Sequence edits at the interface of an antibody Fv with a Haloferax cupin

Target, a cupin from Haloferax: MSDSRPEPVVKRGGDIDYEAVGAAEGMSKGVLVSDADGAPNFAIRRFVLDAGASVPKHTNEVEHEQHVLSGRYVVGIEDEEYEVEAGDSIFIPAGTVHWYRNESSEEGSFLCAVPNGDDTIQVVDDE

Starting Fv: VH: QVQLKQSGPGLVQPGGSLSITCTVSGFSLTIFGVHWVRQSPGKGLEWLGVIKSKGKTKYNTPFTSRLSINKDNSKSQVFFKMNSLQSNDTAIYYCAREPSGVPGELYYWGQGTLVTVSA VL: DIQMTQSPVILSVSPGERVSFSCRASQSVGRSLHWYQQRTNGSPRLLIKYASTLESGIPSRFSGSGSGTDFTLSINSVESEDIADYYCQQSKMGLSTFGAGTKLELK

A model of the two together, with the target as the first chain:
Amino acid sequence: MSDSRPEPVVKRGGDIDYEAVGAAEGMSKGVLVSDADGAPNFAIRRFVLDAGASVPKHTNEVEHEQHVLSGRYVVGIEDEEYEVEAGDSIFIPAGTVHWYRNESSEEGSFLCAVPNGDDTIQVVDDE
Amino acid sequence: QVQLKQSGPGLVQPGGSLSITCTVSGFSLTIFGVHWVRQSPGKGLEWLGVIKSKGKTKYNTPFTSRLSINKDNSKSQVFFKMNSLQSNDTAIYYCAREPSGVPGELYYWGQGTLVTVSA
Amino acid sequence: DIQMTQSPVILSVSPGERVSFSCRASQSVGRSLHWYQQRTNGSPRLLIKYASTLESGIPSRFSGSGSGTDFTLSINSVESEDIADYYCQQSKMGLSTFGAGTKLELK
């Protein structure tokens, strides 16, 4: 590992490309650093939740560690609802059903660290 | 198609108990919760409670001592039971569901069950 | 608990008039506020979700506005089929509260 160290990188916030998350309404994702930059173990992403954003119930194959950067919104984990705000941290185990709702009139955002691997959103669809 | 079908109307004596079965189709109770709402002449619509996908219940505060909501996922049935009915509990009782399975608007409604508590 | 106050209790209007329904929350519900119509002998029908989003199949004469604590439902030209009771509902944090309703009637 240390014998062929990847090159360090600094990425400027204004250069991050944000893309809409297709499974959600009003959520966008920016990949901050990842294996595309040579990071071997995990990625950091920033998610933005527009006012009124809605993310349906879903699971992910990998765990998510999150830190709220701005705003106040609701995260559902299983049958529990949590109102979170800037400064809060959230752990979502792999395979755990969760969802998001920005019930406020202001944008929210969070950092999300995930291990490298399959981070596909699997919507819980029974319709 | 999503459907919520309720058991028929009830006549209850004062102090008696009410039981309503909401039989659902077109969705799984392991994914979606089911809410209960009643409509009475003096109070309009009144939320009573919810049973969530993993079985957690939440009840509106005035009803916590006399309301019990249960379900059988394999039969696609939700059971509403309320005790100690009085004349002001005369109402139409509805089961309902959000469209997305997360808390929000109640889009799908049962046909309603008229419950009369004879004075 | 969050309380929802609707006003007025009764609105009496002539066909073609613009009418507005008021709903006030005891604390902020953000945009988690929904409007329902209920005609005599009918189940409640969703009109507006999340303060201002018109539900599919609802006529465009209906509109909603507001956020936080103060919300308005409007009908820009009342038709006879609009005679009904109207309710607001907040859904913040998975708890639900309805207002007491406003009756719309013809003069």

Binder residues carry the prefix H: (heavy chain) or L: (light chain), and target residues have none. Numbering is sequential along each chain and follows no antibody scheme. All structures are models, and the effects on binding are computed estimates that no experiment has tested.

The site spans strands and loops and is largely acidic. Heavy-chain CDR2 faces the run from Glu78 to Glu81, while heavy-chain CDR1 and CDR3 cover Lys57, Trp99 and the C-terminal tail. The light chain meets Val74, Tyr82, Glu83, Arg101 and Glu103. Each trial is made from, and compared with, the working design, the best one so far.

Trial 1 is H:K52Y + L:K92F. H:Lys52 forms a salt bridge with Glu81 and hydrogen-bonds to the Asp79 backbone, and L:Lys92 rests against Glu103. The variant ranks far lower and is dropped. The model cannot place it reliably, so its contacts are unknown. Removing two positive charges from beside acidic residues is a plausible cause.

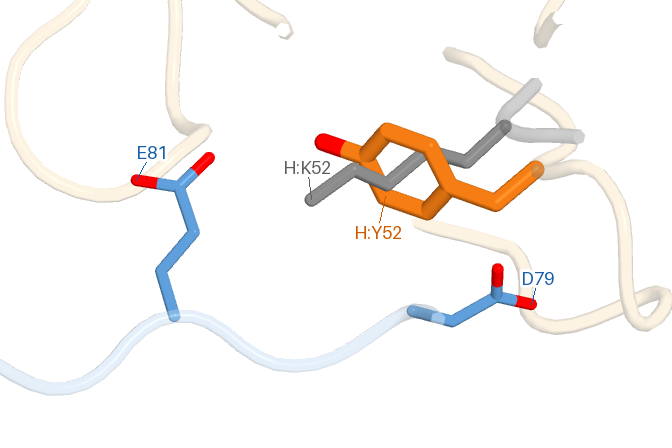
H:K52Y beside Asp79 and Glu81, with the old side chain gray, the new one orange and target residues blue. The close-ups each come from a single predicted structure, whose polar contacts are dashed; a bond that most other predictions lack is treated as absent in the text.

Trial 2, H:F32V + H:P99L, replaces a ring lying against Asp126 and a proline with no lasting target contact. It is predicted to bind worse and is set aside. H:Val32 only grazes Lys57, and H:Leu99 finds no steady partner. Lost packing on the tail may contribute, as may a change in loop shape.

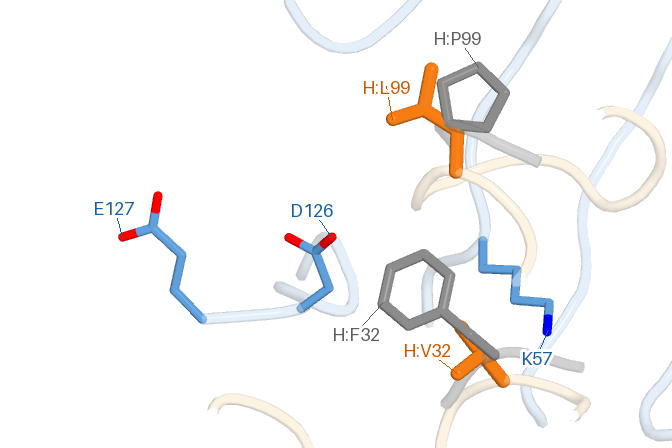
H:F32V + H:P99L with Lys57, Asp126 and Glu127.

Trial 3, H:K52R + L:K92Y, returns to the lysines facing Glu81 and Glu103. The ranking is about level, and the working design stays. H:Arg52 reproduces the lysine's bonds to Asp79 and Glu81, suggesting that either cation serves. L:Tyr92 touches Val74 and Glu103 and hydrogen-bonds to Glu83, so a ring can fit there.

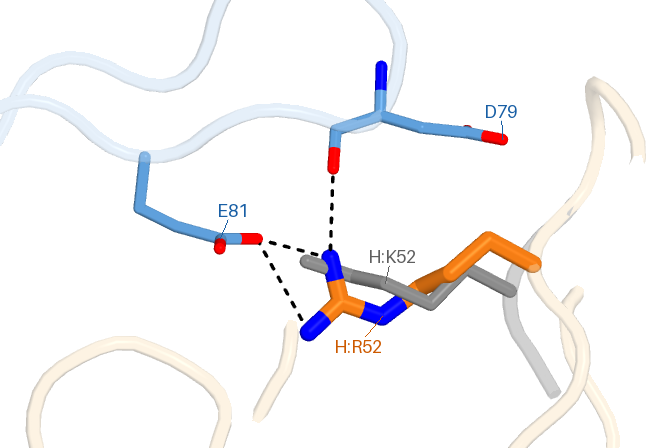
H:K52R with Asp79 and Glu81.

Trial 4 is H:K58I + H:P99F. H:Lys58 pairs with Glu81, while H:Pro99 has no regular partner. This variant ranks far lower and is discarded. No dependable pose emerges. Isoleucine cannot make the salt bridge, and phenylalanine might distort CDR3, but the two effects cannot be separated.

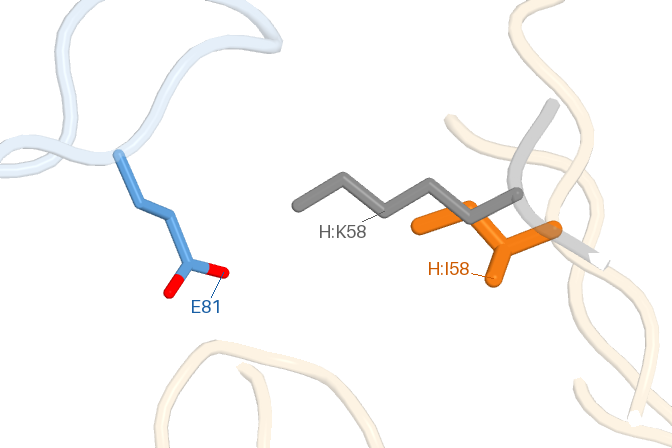
H:K58I with Glu81.

In trial 5, H:S28Y + L:G30R, the serine being replaced brushes Asp126, and the glycine brushes Glu103 and Ser104. Predicted binding is far worse, and neither edit is kept. The modelled complex is too uncertain to explain why, though the larger side chains could crowd the edges of the interface.

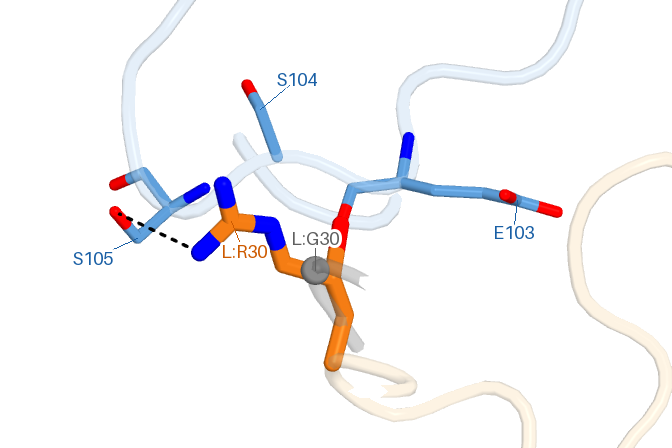
L:G30R with Glu103, Ser104 and Ser105.

Trial 6, H:S28N + H:S53V, changes the same serine near Asp126 and another that hydrogen-bonds to Lys57 and Asp79. The ranking hardly moves, so both serines stay. H:Asn28 makes no persistent contact, and H:Val53 bonds to Asp79 through its backbone, which may be why the hydroxyl can be spared.

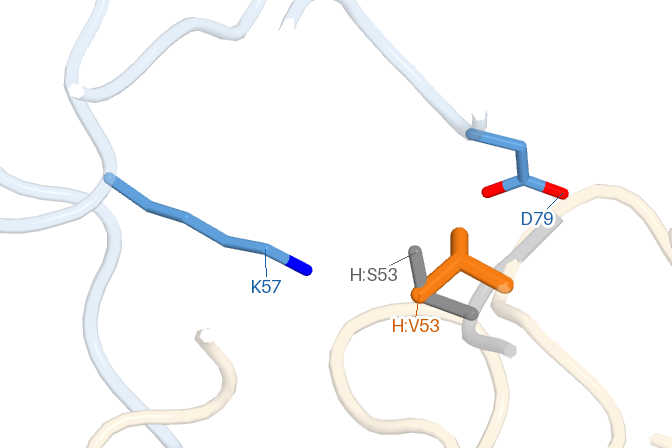
H:S53V with Lys57 and Asp79.

Trial 7 is L:G30D + L:K92R. The glycine skims Glu103 and Ser104, and the lysine lies against Glu103. The pair ranks higher and becomes the working design. L:Asp30 packs against Glu103 and Ser104 and forms a salt bridge with Arg72, while L:Arg92 forms one with Glu83. Each also sits near a like charge, but the new contacts appear to outweigh that repulsion.

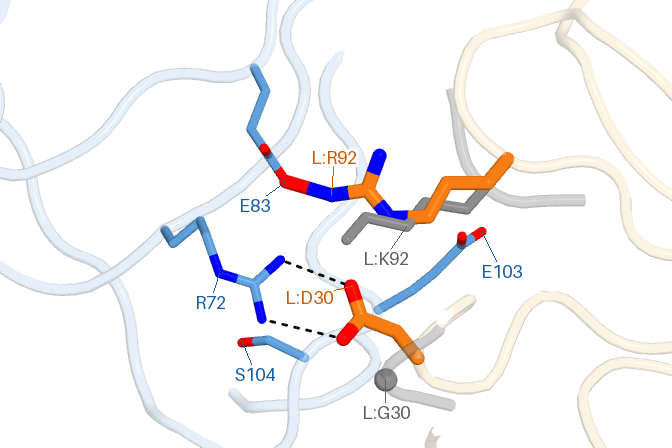
L:G30D + L:K92R with Arg72, Glu83, Glu103 and Ser104.

Trial 8, L:R92H + L:M93L, alters the arginine paired with Glu83 and a methionine lying across Val74, Glu81, Tyr82 and Glu83. It ranks lower and is not retained. L:His92 hydrogen-bonds to Glu103 but lacks the salt bridge, and L:Leu93 reaches only Val74 and Glu83. Either the mostly neutral histidine or the shorter, branched leucine could be responsible.

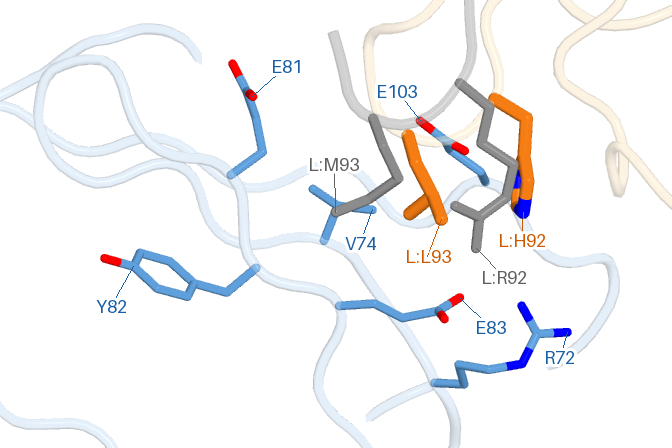
L:R92H + L:M93L with Arg72, Val74, Glu81, Tyr82, Glu83 and Glu103.

Trial 9 is L:R31S + L:Y50W. L:Arg31 now makes only glancing contact with Glu103 and Ser104, and L:Tyr50 lies against Arg101 and hydrogen-bonds to it. The variant is predicted to bind better, and both edits carry forward. L:Ser31 bonds to the Glu103 backbone through its own backbone and its hydroxyl, while L:Trp50 covers Arg101 and Glu103. The gain may come from these bonds, the broader ring, or both.

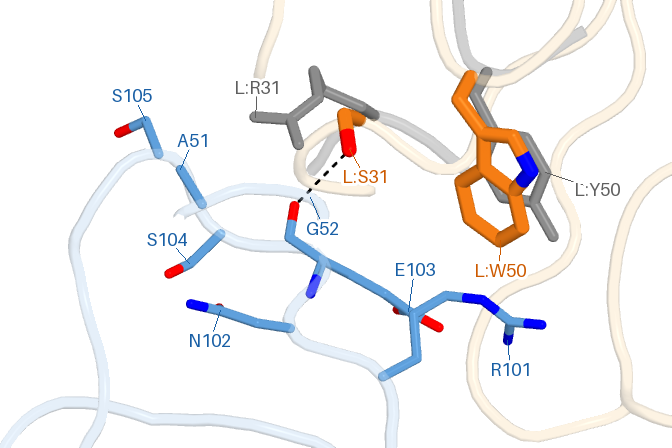
L:R31S + L:Y50W with Arg101, Glu103, Ser104 and neighbouring target residues.

Trial 10, H:F32Y + L:M93F, changes the ring against Asp126 and the methionine spanning Val74 and Glu81 to Glu83. It ranks lower, leaving the working design as it is. H:Tyr32 still meets Asp126, but L:Phe93 touches only Glu83, and L:Ser31 and L:Arg92 each lose a bond to Glu103. A rigid ring probably follows this surface less well than flexible methionine, although that edit is not tested alone.

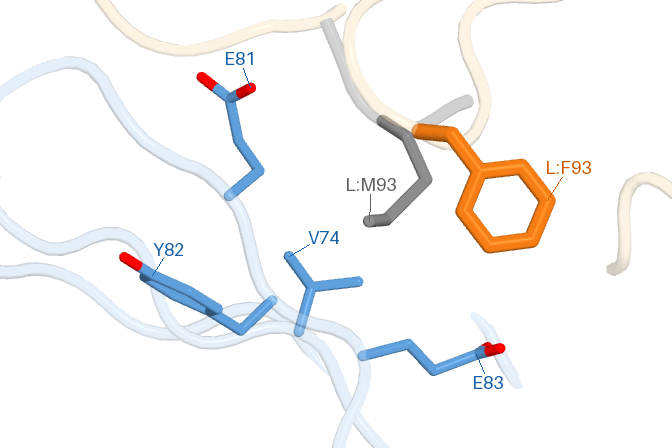
L:M93F with Val74, Glu81, Tyr82 and Glu83.

Trial 11 is H:F32L + H:G55L. The phenylalanine contacts Asp126, and the glycine backbone bonds to Asp79. Predicted binding is essentially unchanged, and the edits are not adopted. The leucines preserve both interactions. Elsewhere, gains such as a salt bridge from H:Glu98 to Lys57 may offset losses such as the one from H:Lys58 to Glu81.

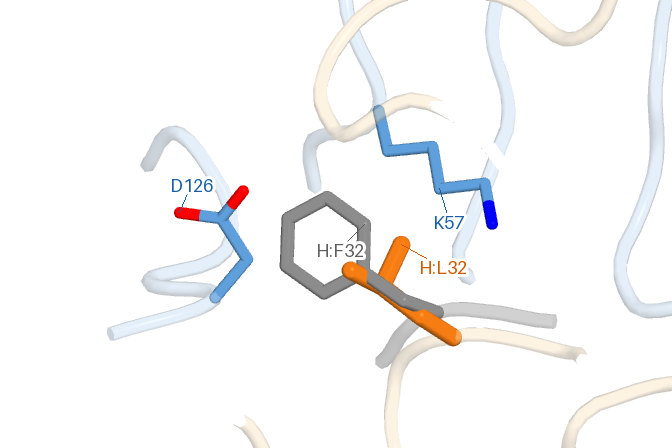
H:F32L with Lys57 and Asp126.

Trial 12, H:P99T + L:D30Y, replaces the proline, still without a steady contact, and the aspartate that pairs with Arg72 close to Glu83 and Glu103. It ranks higher and takes over as the working design. L:Tyr30 lies against Arg72, Glu103 and Ser104, and H:Ile31 gains contact with Asp125. A neutral ring plausibly keeps the packing while relieving repulsion between acids. H:Thr99 does not engage the target but could act through loop shape.

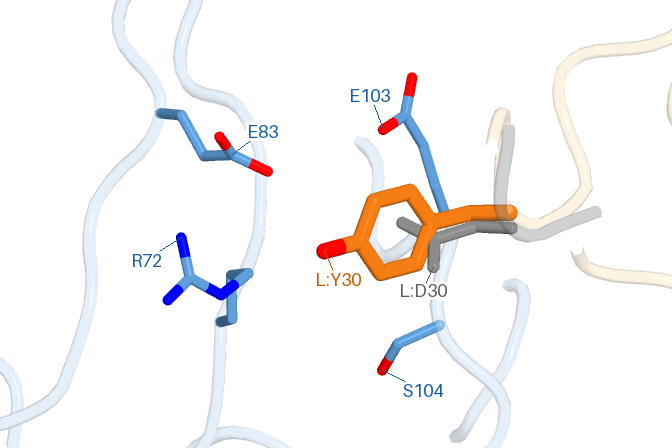
L:D30Y with Arg72, Glu83, Glu103 and Ser104.

Trial 13 is H:V102P + L:W50Y. The valine sits against Trp99 and Arg101, and the tryptophan against Arg101. The variant is predicted to bind worse and is dropped. H:Pro102 adds contacts with Ser54 and Val55, and L:Tyr50 still meets Arg101. However, H:Ile31 loses Lys57 and Asp125, and H:Lys58 loses Glu81. Proline may shift the heavy chain's fit, and the smaller ring may also carry a cost.

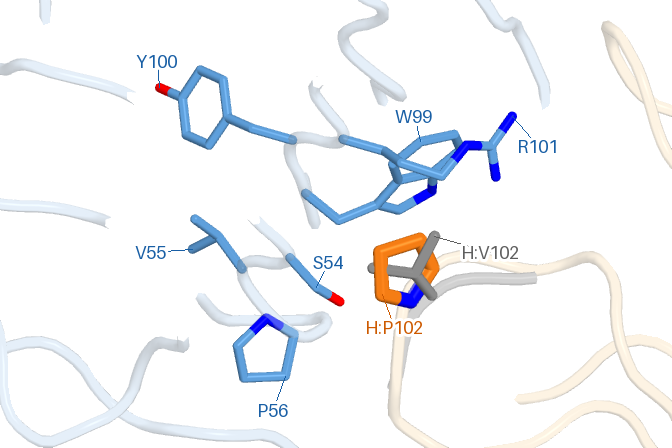
H:V102P with Ser54, Val55, Pro56, Trp99, Tyr100 and Arg101.

Trial 14, H:G101S + L:W50Y, changes a glycine whose backbone bonds to Asp125, along with the tryptophan on Arg101. It ranks far lower and is discarded. L:Tyr50 keeps its contact, but H:Ser101 loses the bond and merely brushes Val55, Pro56 and Lys57. Contacts from H:Ile31 to Asp125, H:Lys58 to Glu81 and L:Tyr30 to Ser104 also disappear. Since trial 13 shares L:W50Y, the steeper fall points to the serine, which may disfavor a backbone conformation open to glycine.

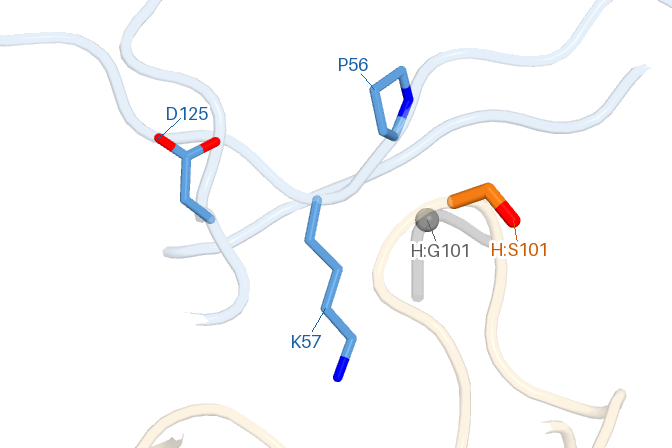
H:G101S with Pro56, Lys57 and Asp125.

The best design overall comes from trial 12 and differs from the start by H:P99T + L:G30Y + L:R31S + L:Y50W + L:K92R. It ranks far higher than the starting Fv, and its interface is modelled with confidence.

Final Fv: VH: QVQLKQSGPGLVQPGGSLSITCTVSGFSLTIFGVHWVRQSPGKGLEWLGVIKSKGKTKYNTPFTSRLSINKDNSKSQVFFKMNSLQSNDTAIYYCARETSGVPGELYYWGQGTLVTVSA VL: DIQMTQSPVILSVSPGERVSFSCRASQSVYSSLHWYQQRTNGSPRLLIKWASTLESGIPSRFSGSGSGTDFTLSINSVESEDIADYYCQQSRMGLSTFGAGTKLELK

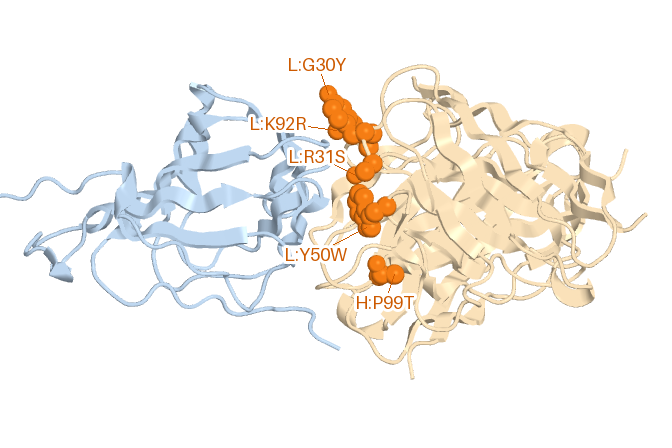
The final complex, with the target pale blue, the binder pale orange and side chains that differ from the start as orange spheres.

Because the edits come in pairs, preferences at single positions remain inferences. Against Asp79 to Glu81, the predictions favor positive side chains at H:52, H:56 and H:58, supported by backbone hydrogen bonds from H:53 to H:56. They favor glycine at H:101, valine and proline at H:102 and H:103 against Trp99, and sizeable hydrophobic residues at H:31 and H:32 against the tail.

On the light chain, they favor tyrosine at L:30 between opposite target charges, a small hydrogen-bonding residue at L:31, tryptophan at L:50 over Arg101, arginine at L:92 for Glu83 and Glu103, and flexible methionine at L:93. They argue against hydrophobic replacements for the lysines facing Glu81, a branched or aromatic residue at L:93, serine at H:101, proline at H:102, and tyrosine at H:28 combined with arginine at L:30.